# Designing a minibinder for an unannotated Actinomycetes protein

The target is an unannotated protein from an Actinomycetes bacterium.

Target sequence: MSEAGGYGWGMLRRLMLITIKNAPDGHADRMRERMSAAVDAVEGIRASTVHDALSVNNSPWTFVWETDFDDQAALDTYRDHPFHRDELIPLFTSIEFEAATAFMNVDA

Starting binder: RPPPEKIQIDVSNGAPTQTYALAGGASLSARVTRVDADELDVALTLRRADGKELARGTASLRAPYKPRRVPVRDARGRVVAEVEVSLV

Here is the predicted structure of the unmutated complex.
């Protein structure tokens, strides 16, 4: 008799460290807002959390962005989604940015 | 007969080279070069855990920067991985 309790469905987490350069006033606030909004805009995103990165130890980062996807199919949906294409991509490509990205499987 | 490995990475328009750790200690390196205002060239190199190069691929990302699936080929031209490259 197998025990069914307690085992959660896994999810796919993306952690992205981002630095931006030469952003006009208000642009970083718009980025933060639209990046956070992904959870409401795209089916299959469980959470989209943007943290301001602390300026300690000569850290170059502006944001830490954590996005939790249901699975690979949800990530595929996000990458082809009009929200990504029309709202996020232009915010990043209209300025200069650098990013470091990691993906991981996590227990939910 | 195993299918090609499917890998997804995000690249950026300001970073020169990024390396992504893969299962089993393998790695994928992406070198990004801005060709002009609307075009980024991406060169991909897949390596084994021991550092031996297995395969390469290249692609251009042009505005509006839709995700691109890039075949990564060994020395005989066989696709050993398909890498989806996106900005964010």
């Amino acid at each position: 008799m197998s025990e069914a309790g307690g085992y959660g469905w896994g999810m796919l987490r993306r952690l992205m460290l981002i630095t931006i350069k030469n952003a006009p006033d208000g642009h970083a606030d718009r980025m933060r807002e639209r990046m956070s909004a992904a959870v409401d805009a795209v089916e299959g995103i469980r959470a989209s959390t943007v943290h301001d990165a602390l300026s300690v130890n000569n850290s170059p980062w502006t944001f830490v962005w954590e996005t939790d996807f249901d699975d690979q199919a949800a990530l595929d949906t996000y990458r082809d989604h009009p929200f990504h294409r029309d709202e996020l991509i232009p915010l990043f490509t209209s300025i200069e940015f650098e990013a470091a990205t990691a993906f991981m499987n996590v227990d939910a | 007969r195993p299918p090609p490995e499917k890998i997804q990475i995000d690249v950026s328009n300001g970073a020169p080279t990024q390396t992504y750790a893969l299962a089993g200690g393998a790695s994928l390196s992406a070198r990004v070069t801005r060709v002009d205002a609307d075009e980024l060239d991406v060169a991909l190199t897949l390596r084994r855990a021991d550092g031996k190069e297995l395969a390469r691929g290249t692609a251009s990302l042009r505005a509006p920067y839709k995700p691109r699936r890039v075949p990564v080929r060994d020395a005989r031209g066989r696709v050993v991985a398909e890498v989806e490259v996106s900005l964010v």

All structures and binding outcomes here are computed predictions, so experiments might show something different.

## The binder's first strands and their connecting loop

Problem: Binder Gln8, in strand 1, has no known partner, because the starting design cannot be placed reliably on the target. Could Q8D boost predicted affinity?

Solution: No, it likely reduces it. The swap adds a negative charge, but the placement stays uncertain, so no contact explains the loss.

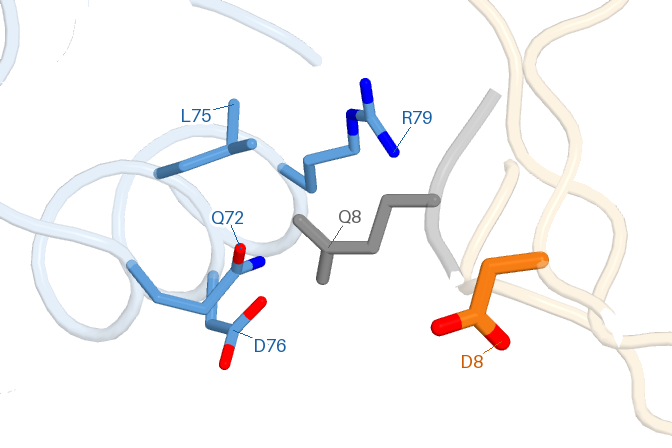
Q8D is shown with target Gln72, Leu75, Asp76 and Arg79, with the old side chain gray, the new one orange and target residues blue. Only one of the repeated predictions is pictured each time, with dashes for its possible hydrogen bonds; the text goes by what most predictions agree on, which may be fewer bonds.

Problem: Binder Val11 (strand 1), Ala15 (loop) and Tyr20 (strand 2) also lack assignable contacts. Would V11A/A15T/Y20F bind less well than the baseline, the best design so far?

Solution: Yes, it is predicted to bind less well. No dependable binding mode emerges, and the swaps cannot be judged separately.

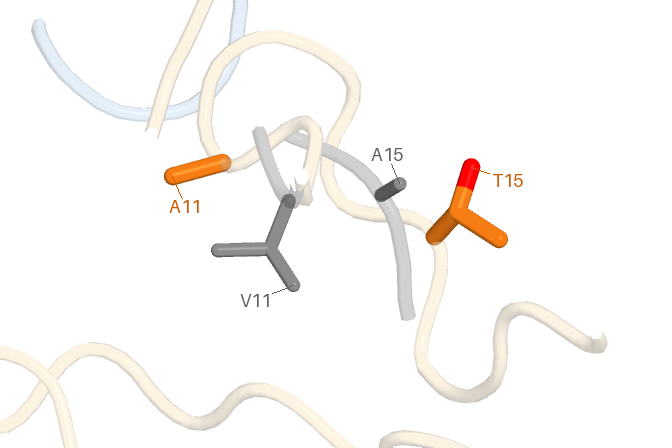
V11A and A15T are shown with the old binder laid onto the new pose and no target residue close enough to draw.

Problem: Binder Ser12 sits in the loop, its partners undetermined. Can you tell whether S12F affects binding?

Solution: It seems to: predicted binding weakens. A bulky aromatic ring may suit this loop poorly, though the complex is too uncertain to show why.

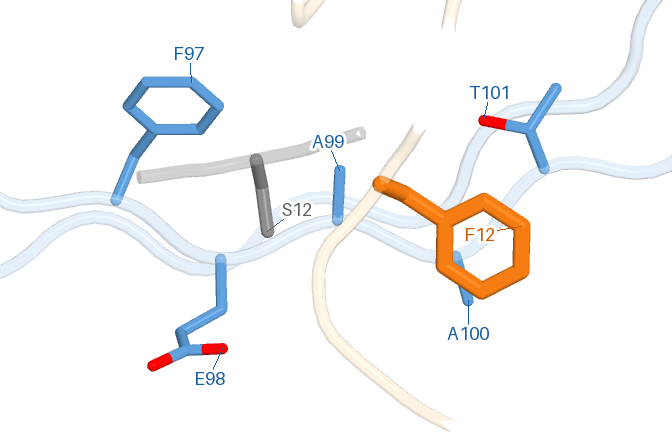
S12F is shown with target residues Phe97 to Thr101.

Problem: Binder Val11, Ala15 and Tyr20 still have no established partners. True or false: V11R/A15S/Y20M binds less tightly than the baseline?

Solution: True, it is expected to bind less tightly. Charge and size change together, and there is no trustworthy pose to interpret.

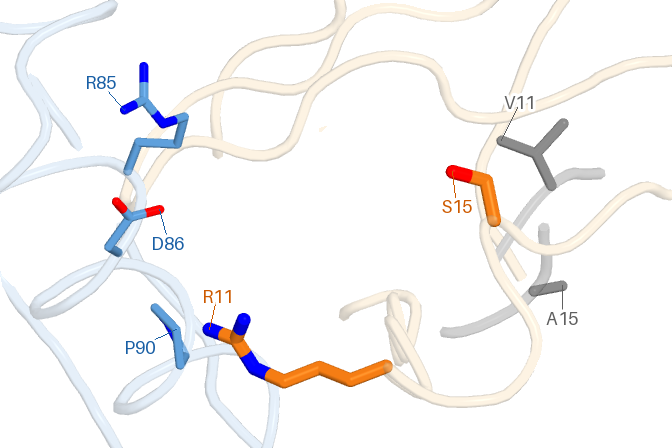
V11R and A15S are shown with target Arg85, Asp86 and Pro90, the old binder overlaid on the new pose.

Problem: Binder Gln8 and Val11 lie in strand 1 and Glu84 in strand 7, all without reliable contacts. What does Q8R/V11P/E84D do to affinity?

Solution: It lowers computed affinity, and the docking remains unresolved. Proline often disrupts strands, but its effect is not isolated here.

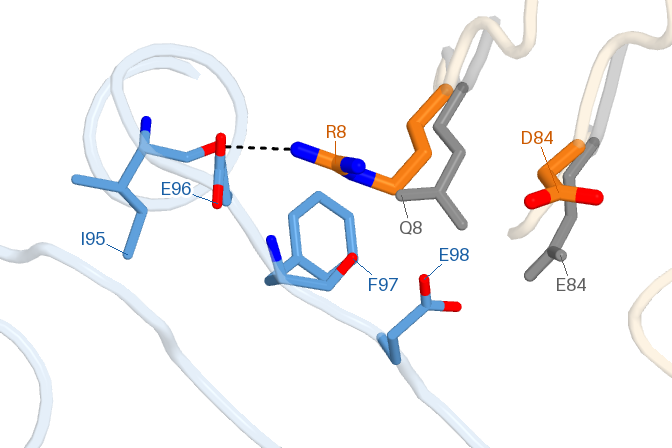
Q8R and E84D are shown with target residues Ile95 to Glu98, the old binder overlaid on the new pose.

Problem: Neither binder Asp10, in strand 1, nor the terminal Val88 has a defined partner. Could D10E/V88I boost affinity?

Solution: No, predicted binding stays about level. Each swap adds one carbon while keeping the residue's character, and the pose is still doubtful.

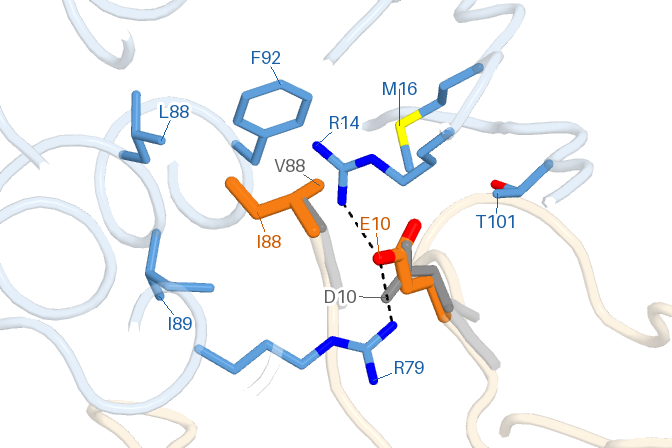
D10E and V88I are shown with target residues including Arg14, Met16, Arg79 and Phe92.

Problem: The contacts of binder Asn13, in the loop, and Tyr20, in strand 2, are unknown. Would N13D/Y20W bind less well than the baseline?

Solution: Yes, modelled binding is weaker. With no credible placement, the added charge, the larger ring or both could be responsible.

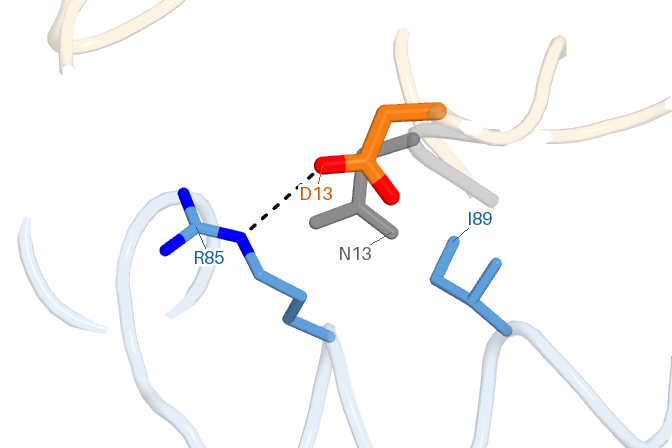
N13D is shown with target Arg85 and Ile89, the old binder overlaid on the new pose.

Problem: Binder Gln8, still without a clear partner, now becomes arginine on its own. Does Q8R affect binding?

Solution: It seems to: predicted binding weakens, and the pose stays unsettled. Both charges fare worse than glutamine, which suggests a preference for a neutral side chain.

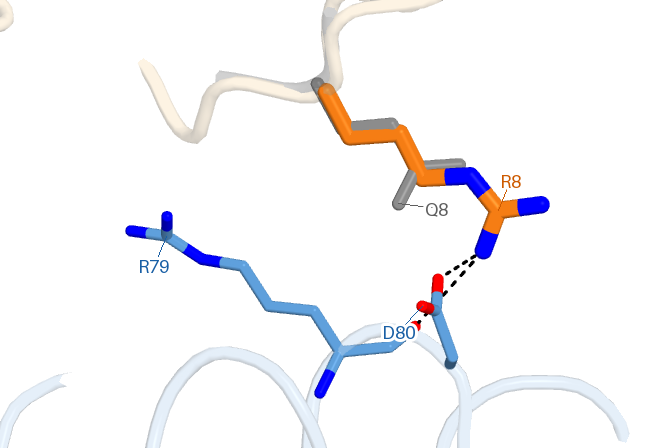
Q8R is shown with target Arg79 and Asp80, the old binder overlaid on the new pose.

Problem: The baseline is still the starting design, whose loop residue Pro16 has no assignable contacts. True or false: P16K binds less tightly?

Solution: False; it is predicted to bind more tightly and becomes the baseline. The binder now has a well-defined pose, with Lys16 lying against target Glu98 in a salt bridge. Charge pairing may help, as may freeing the loop from proline's rigidity.

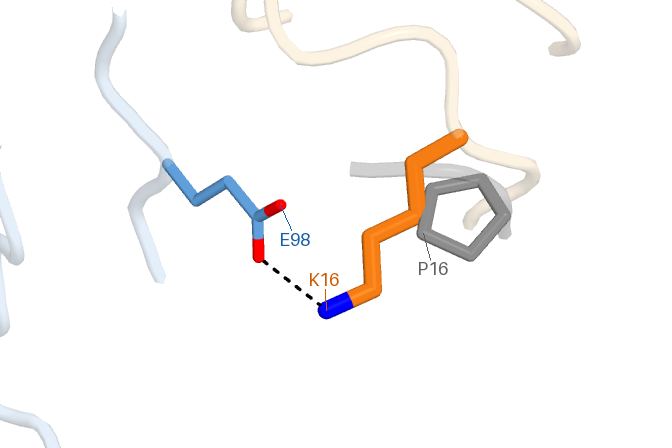
P16K is shown with target Glu98.

## The binder's loops and N-terminus

Problem: Binder Tyr65, in a loop, rests against Ile89 and Thr93 on a target helix. What does Y65F do to affinity?

Solution: It raises predicted affinity, and the swap is kept. Phe65 holds the same partners, although binder Lys16 stops packing against target Glu98. This largely nonpolar patch probably suits a ring without a hydroxyl.

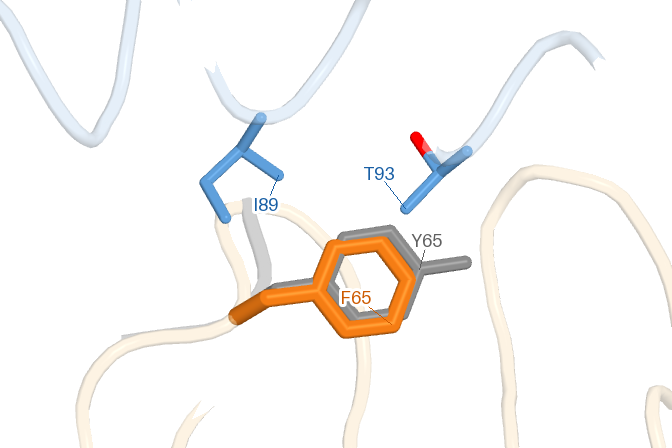
Y65F is shown with target Ile89 and Thr93.

Problem: Binder Arg1, at the N-terminus, makes no lasting contact with the target. Could R1S boost affinity?

Solution: No, computed binding stays about level, and the baseline stands. Ser1 finds no steady partner either, which may explain the indifference.

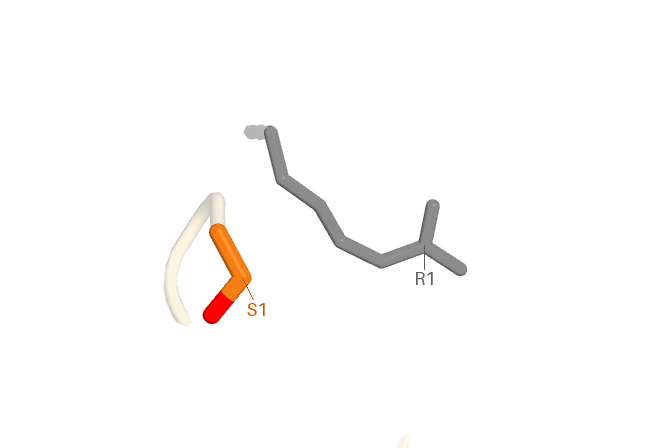
R1S is shown with no target residue close enough to draw.

Problem: Binder Gly14 shares a backbone hydrogen bond with target Phe97, while its loop neighbour Ala15 only grazes target Phe97 and Glu98. Would G14S/A15G bind less well than the baseline?

Solution: No, it is predicted to bind better, and both swaps carry forward. Ser14 touches and hydrogen-bonds to target Glu98, while Gly15 has no steady partner. Binder Asn13, Arg34 and Ala37 gain contacts with target Glu96, Ser94 and Thr93, respectively.

Binder Lys66 also leaves the like-charged target Arg85, though binder Gln8 and Ser12 lose contacts with target Gln72 and Phe97. The pair may reseat the binder, so neither swap earns sole credit.

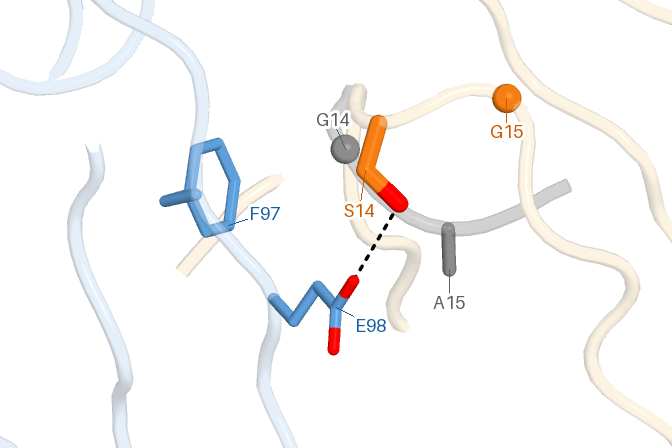
G14S and A15G are shown with target Phe97 and Glu98.

## The binder's strand 4 and C-terminus

Problem: Binder Leu40, in strand 4, has no persistent target contact. Can you tell whether L40I affects binding?

Solution: It seems to: predicted binding weakens sharply. Ile40 does not engage the target either, but binder Ser12 and Arg34 lose their hydrogen bonds to its backbone, and binder Glu84 approaches the like-charged target Asp76. Binder Gln8 and Ser12 regain their earlier contacts. Isoleucine branches nearer the backbone, which may disturb the fold and shift the interface indirectly.

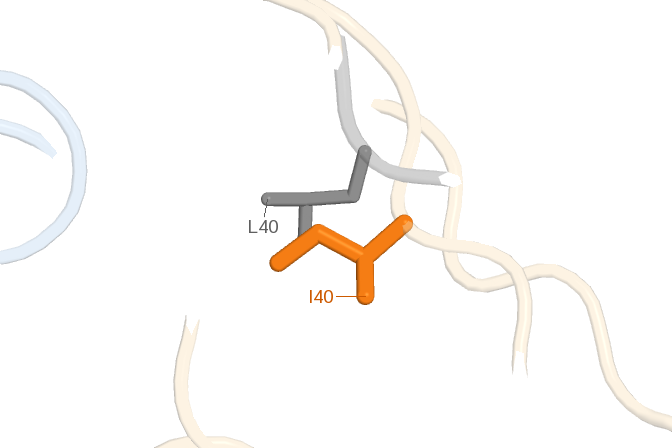
L40I is shown with no target residue near enough to draw.

Problem: Binder Val88 nestles against target Met16, Phe92 and Phe97, and its backbone hydrogen-bonds to target Arg14, Tyr78 and His84. True or false: V88I binds less tightly than the baseline?

Solution: True, modelled binding is weaker. Ile88 additionally reaches target Leu88 and Ile89 but loses the His84 bond, and binder Leu87 comes off target Phe97. The extra bulk may displace the chain end. The level result for D10E/V88I arises in a different setting, with a second swap and no settled pose.

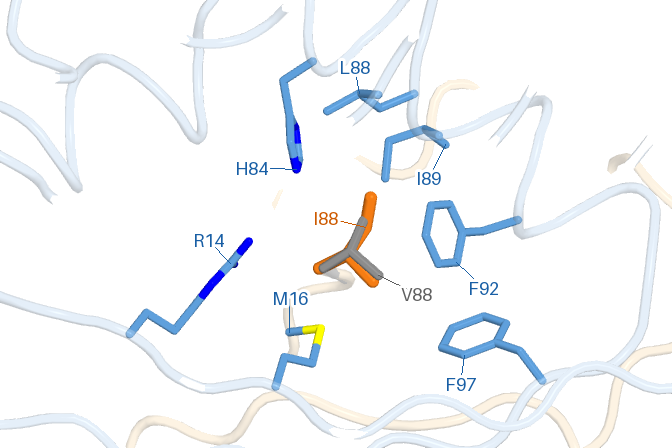
V88I is shown with target residues including Met16, His84, Ile89, Phe92 and Phe97.

## Along target Thr93 to Ala99

Problem: Binder Ser14, in the loop, touches and hydrogen-bonds to target Glu98. What does S14R do to affinity?

Solution: It lowers predicted affinity greatly, and the binder no longer docks reliably. Despite the acidic partner nearby, arginine may be too large for a position that accepts glycine and serine.

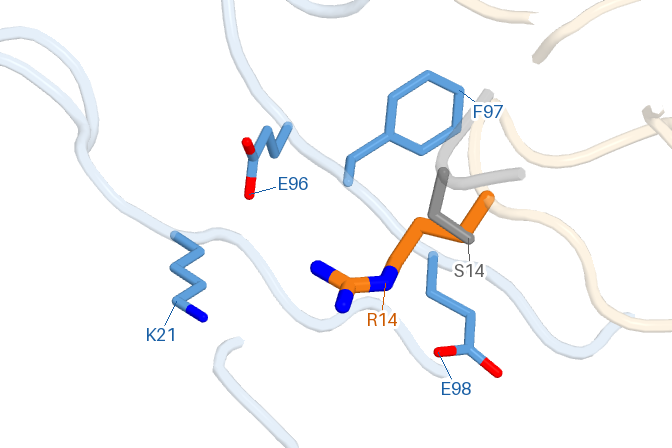
S14R is shown with target Lys21, Glu96, Phe97 and Glu98.

Problem: Binder Ser12 lies against target Glu98 and hydrogen-bonds to the backbone of target Ala99. Could S12A boost affinity?

Solution: No, it is expected to reduce binding severely. Ala12 contacts target Phe97 and Glu98, but the hydrogen bond is gone. A side chain that takes up room here without bonding may be costly, which would also fit S12F.

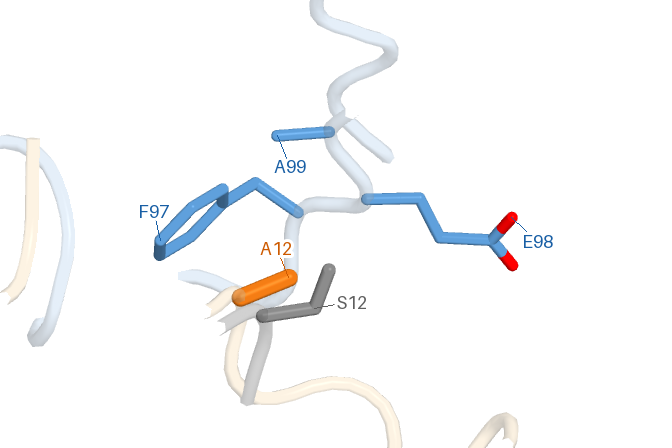
S12A is shown with target Phe97, Glu98 and Ala99.

Problem: Binder Arg34, in strand 3, hydrogen-bonds to the target backbone at Thr93 and Ser94 and leans on target Ser94 and Ile95. Would R34T bind less well than the baseline?

Solution: Yes, it is predicted to bind far less well. Thr34 keeps no steady target contact, probably because it is too short. Other contacts rearrange, with binder Ser14 trading its bond to target Glu98 for a backbone bond with target Phe97.

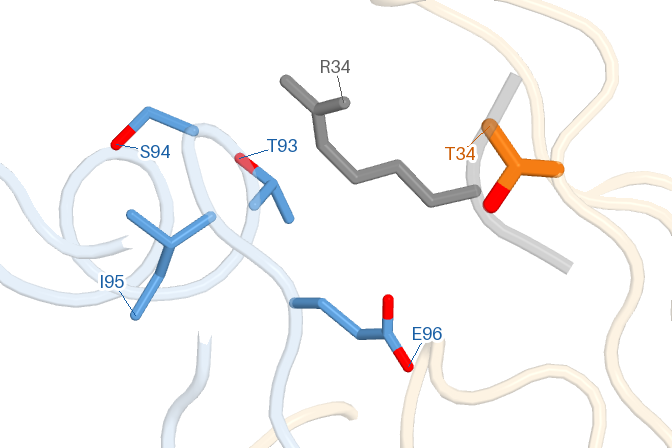
R34T is shown with target residues Thr93 to Glu96.

Problem: The baseline still carries G14S/A15G/P16K/Y65F. Its Arg1 has no steady partner, and its Ser12 contacts target Glu98 and Ala99. Its Lys16 forms a salt bridge with target Glu98 but sits near the like-charged target Lys21. Does R1S/S12G/K16P affect binding?

Solution: It seems to: predicted binding improves, and all three swaps are kept. Ser1 stays unengaged, Gly12 brushes target Phe97 to Ala99, and Pro16 only skims Glu98. Binder Asp10 gains a salt bridge with target Arg14, and binder Gln8 bonds to target Gln72. Binder Ser14 moves from target Glu98 to the Phe97 backbone, while binder Asn13 leaves target Glu96.

Glycine, with no side chain to accommodate, may let the loop settle without serine's hydrogen bond, and losing lysine may ease repulsion. R1S alone is neutral on an earlier baseline, which points to the other swaps without separating them.

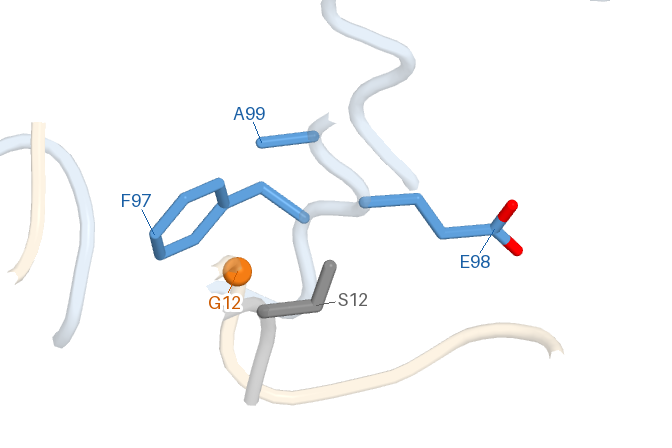
S12G is shown with target Phe97, Glu98 and Ala99.

## The whole interface

This last variant is the best overall. It differs from the start by R1S/S12G/G14S/A15G/Y65F and is predicted to bind far better, with a confidently modelled interface.

Final binder: SPPPEKIQIDVGNSGPTQTYALAGGASLSARVTRVDADELDVALTLRRADGKELARGTASLRAPFKPRRVPVRDARGRVVAEVEVSLV

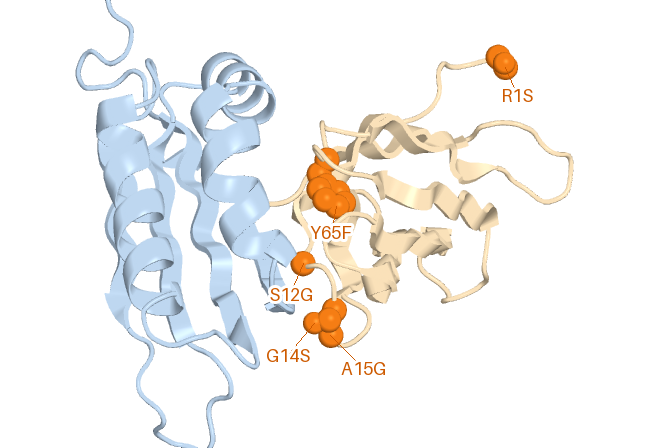
The final complex is shown with the target pale blue, the binder pale orange and side chains that differ from the start as orange spheres.

The predictions favor nonpolar side chains of the right size at two binder positions. Phenylalanine at 65 covers target Ile89 and Thr93. Valine at 88 fits against target Trp65, Phe92 and Phe97 while its backbone bonds to target Arg14, Tyr78 and His84.

Among polar residues, they favor a long arginine at binder position 34 to reach the backbone of target Thr93, and a neutral glutamine at 8 for target Gln72. Binder Asp10 pairs with target Arg14 and Arg79, and binder Asn13 bonds to the target backbone at Ile95 and Phe97, though neither is tested alone.

In the binder loop beside target Phe97, they favor small residues: glycine or serine at 12, and serine at 14 together with glycine at 15. Lysine at 16 helps the starting design but is dispensable in the final combination. They disfavor alanine or phenylalanine at 12, arginine at 14, aspartate or arginine at 8, threonine at 34, and even the seemingly mild change to isoleucine at 40 or 88.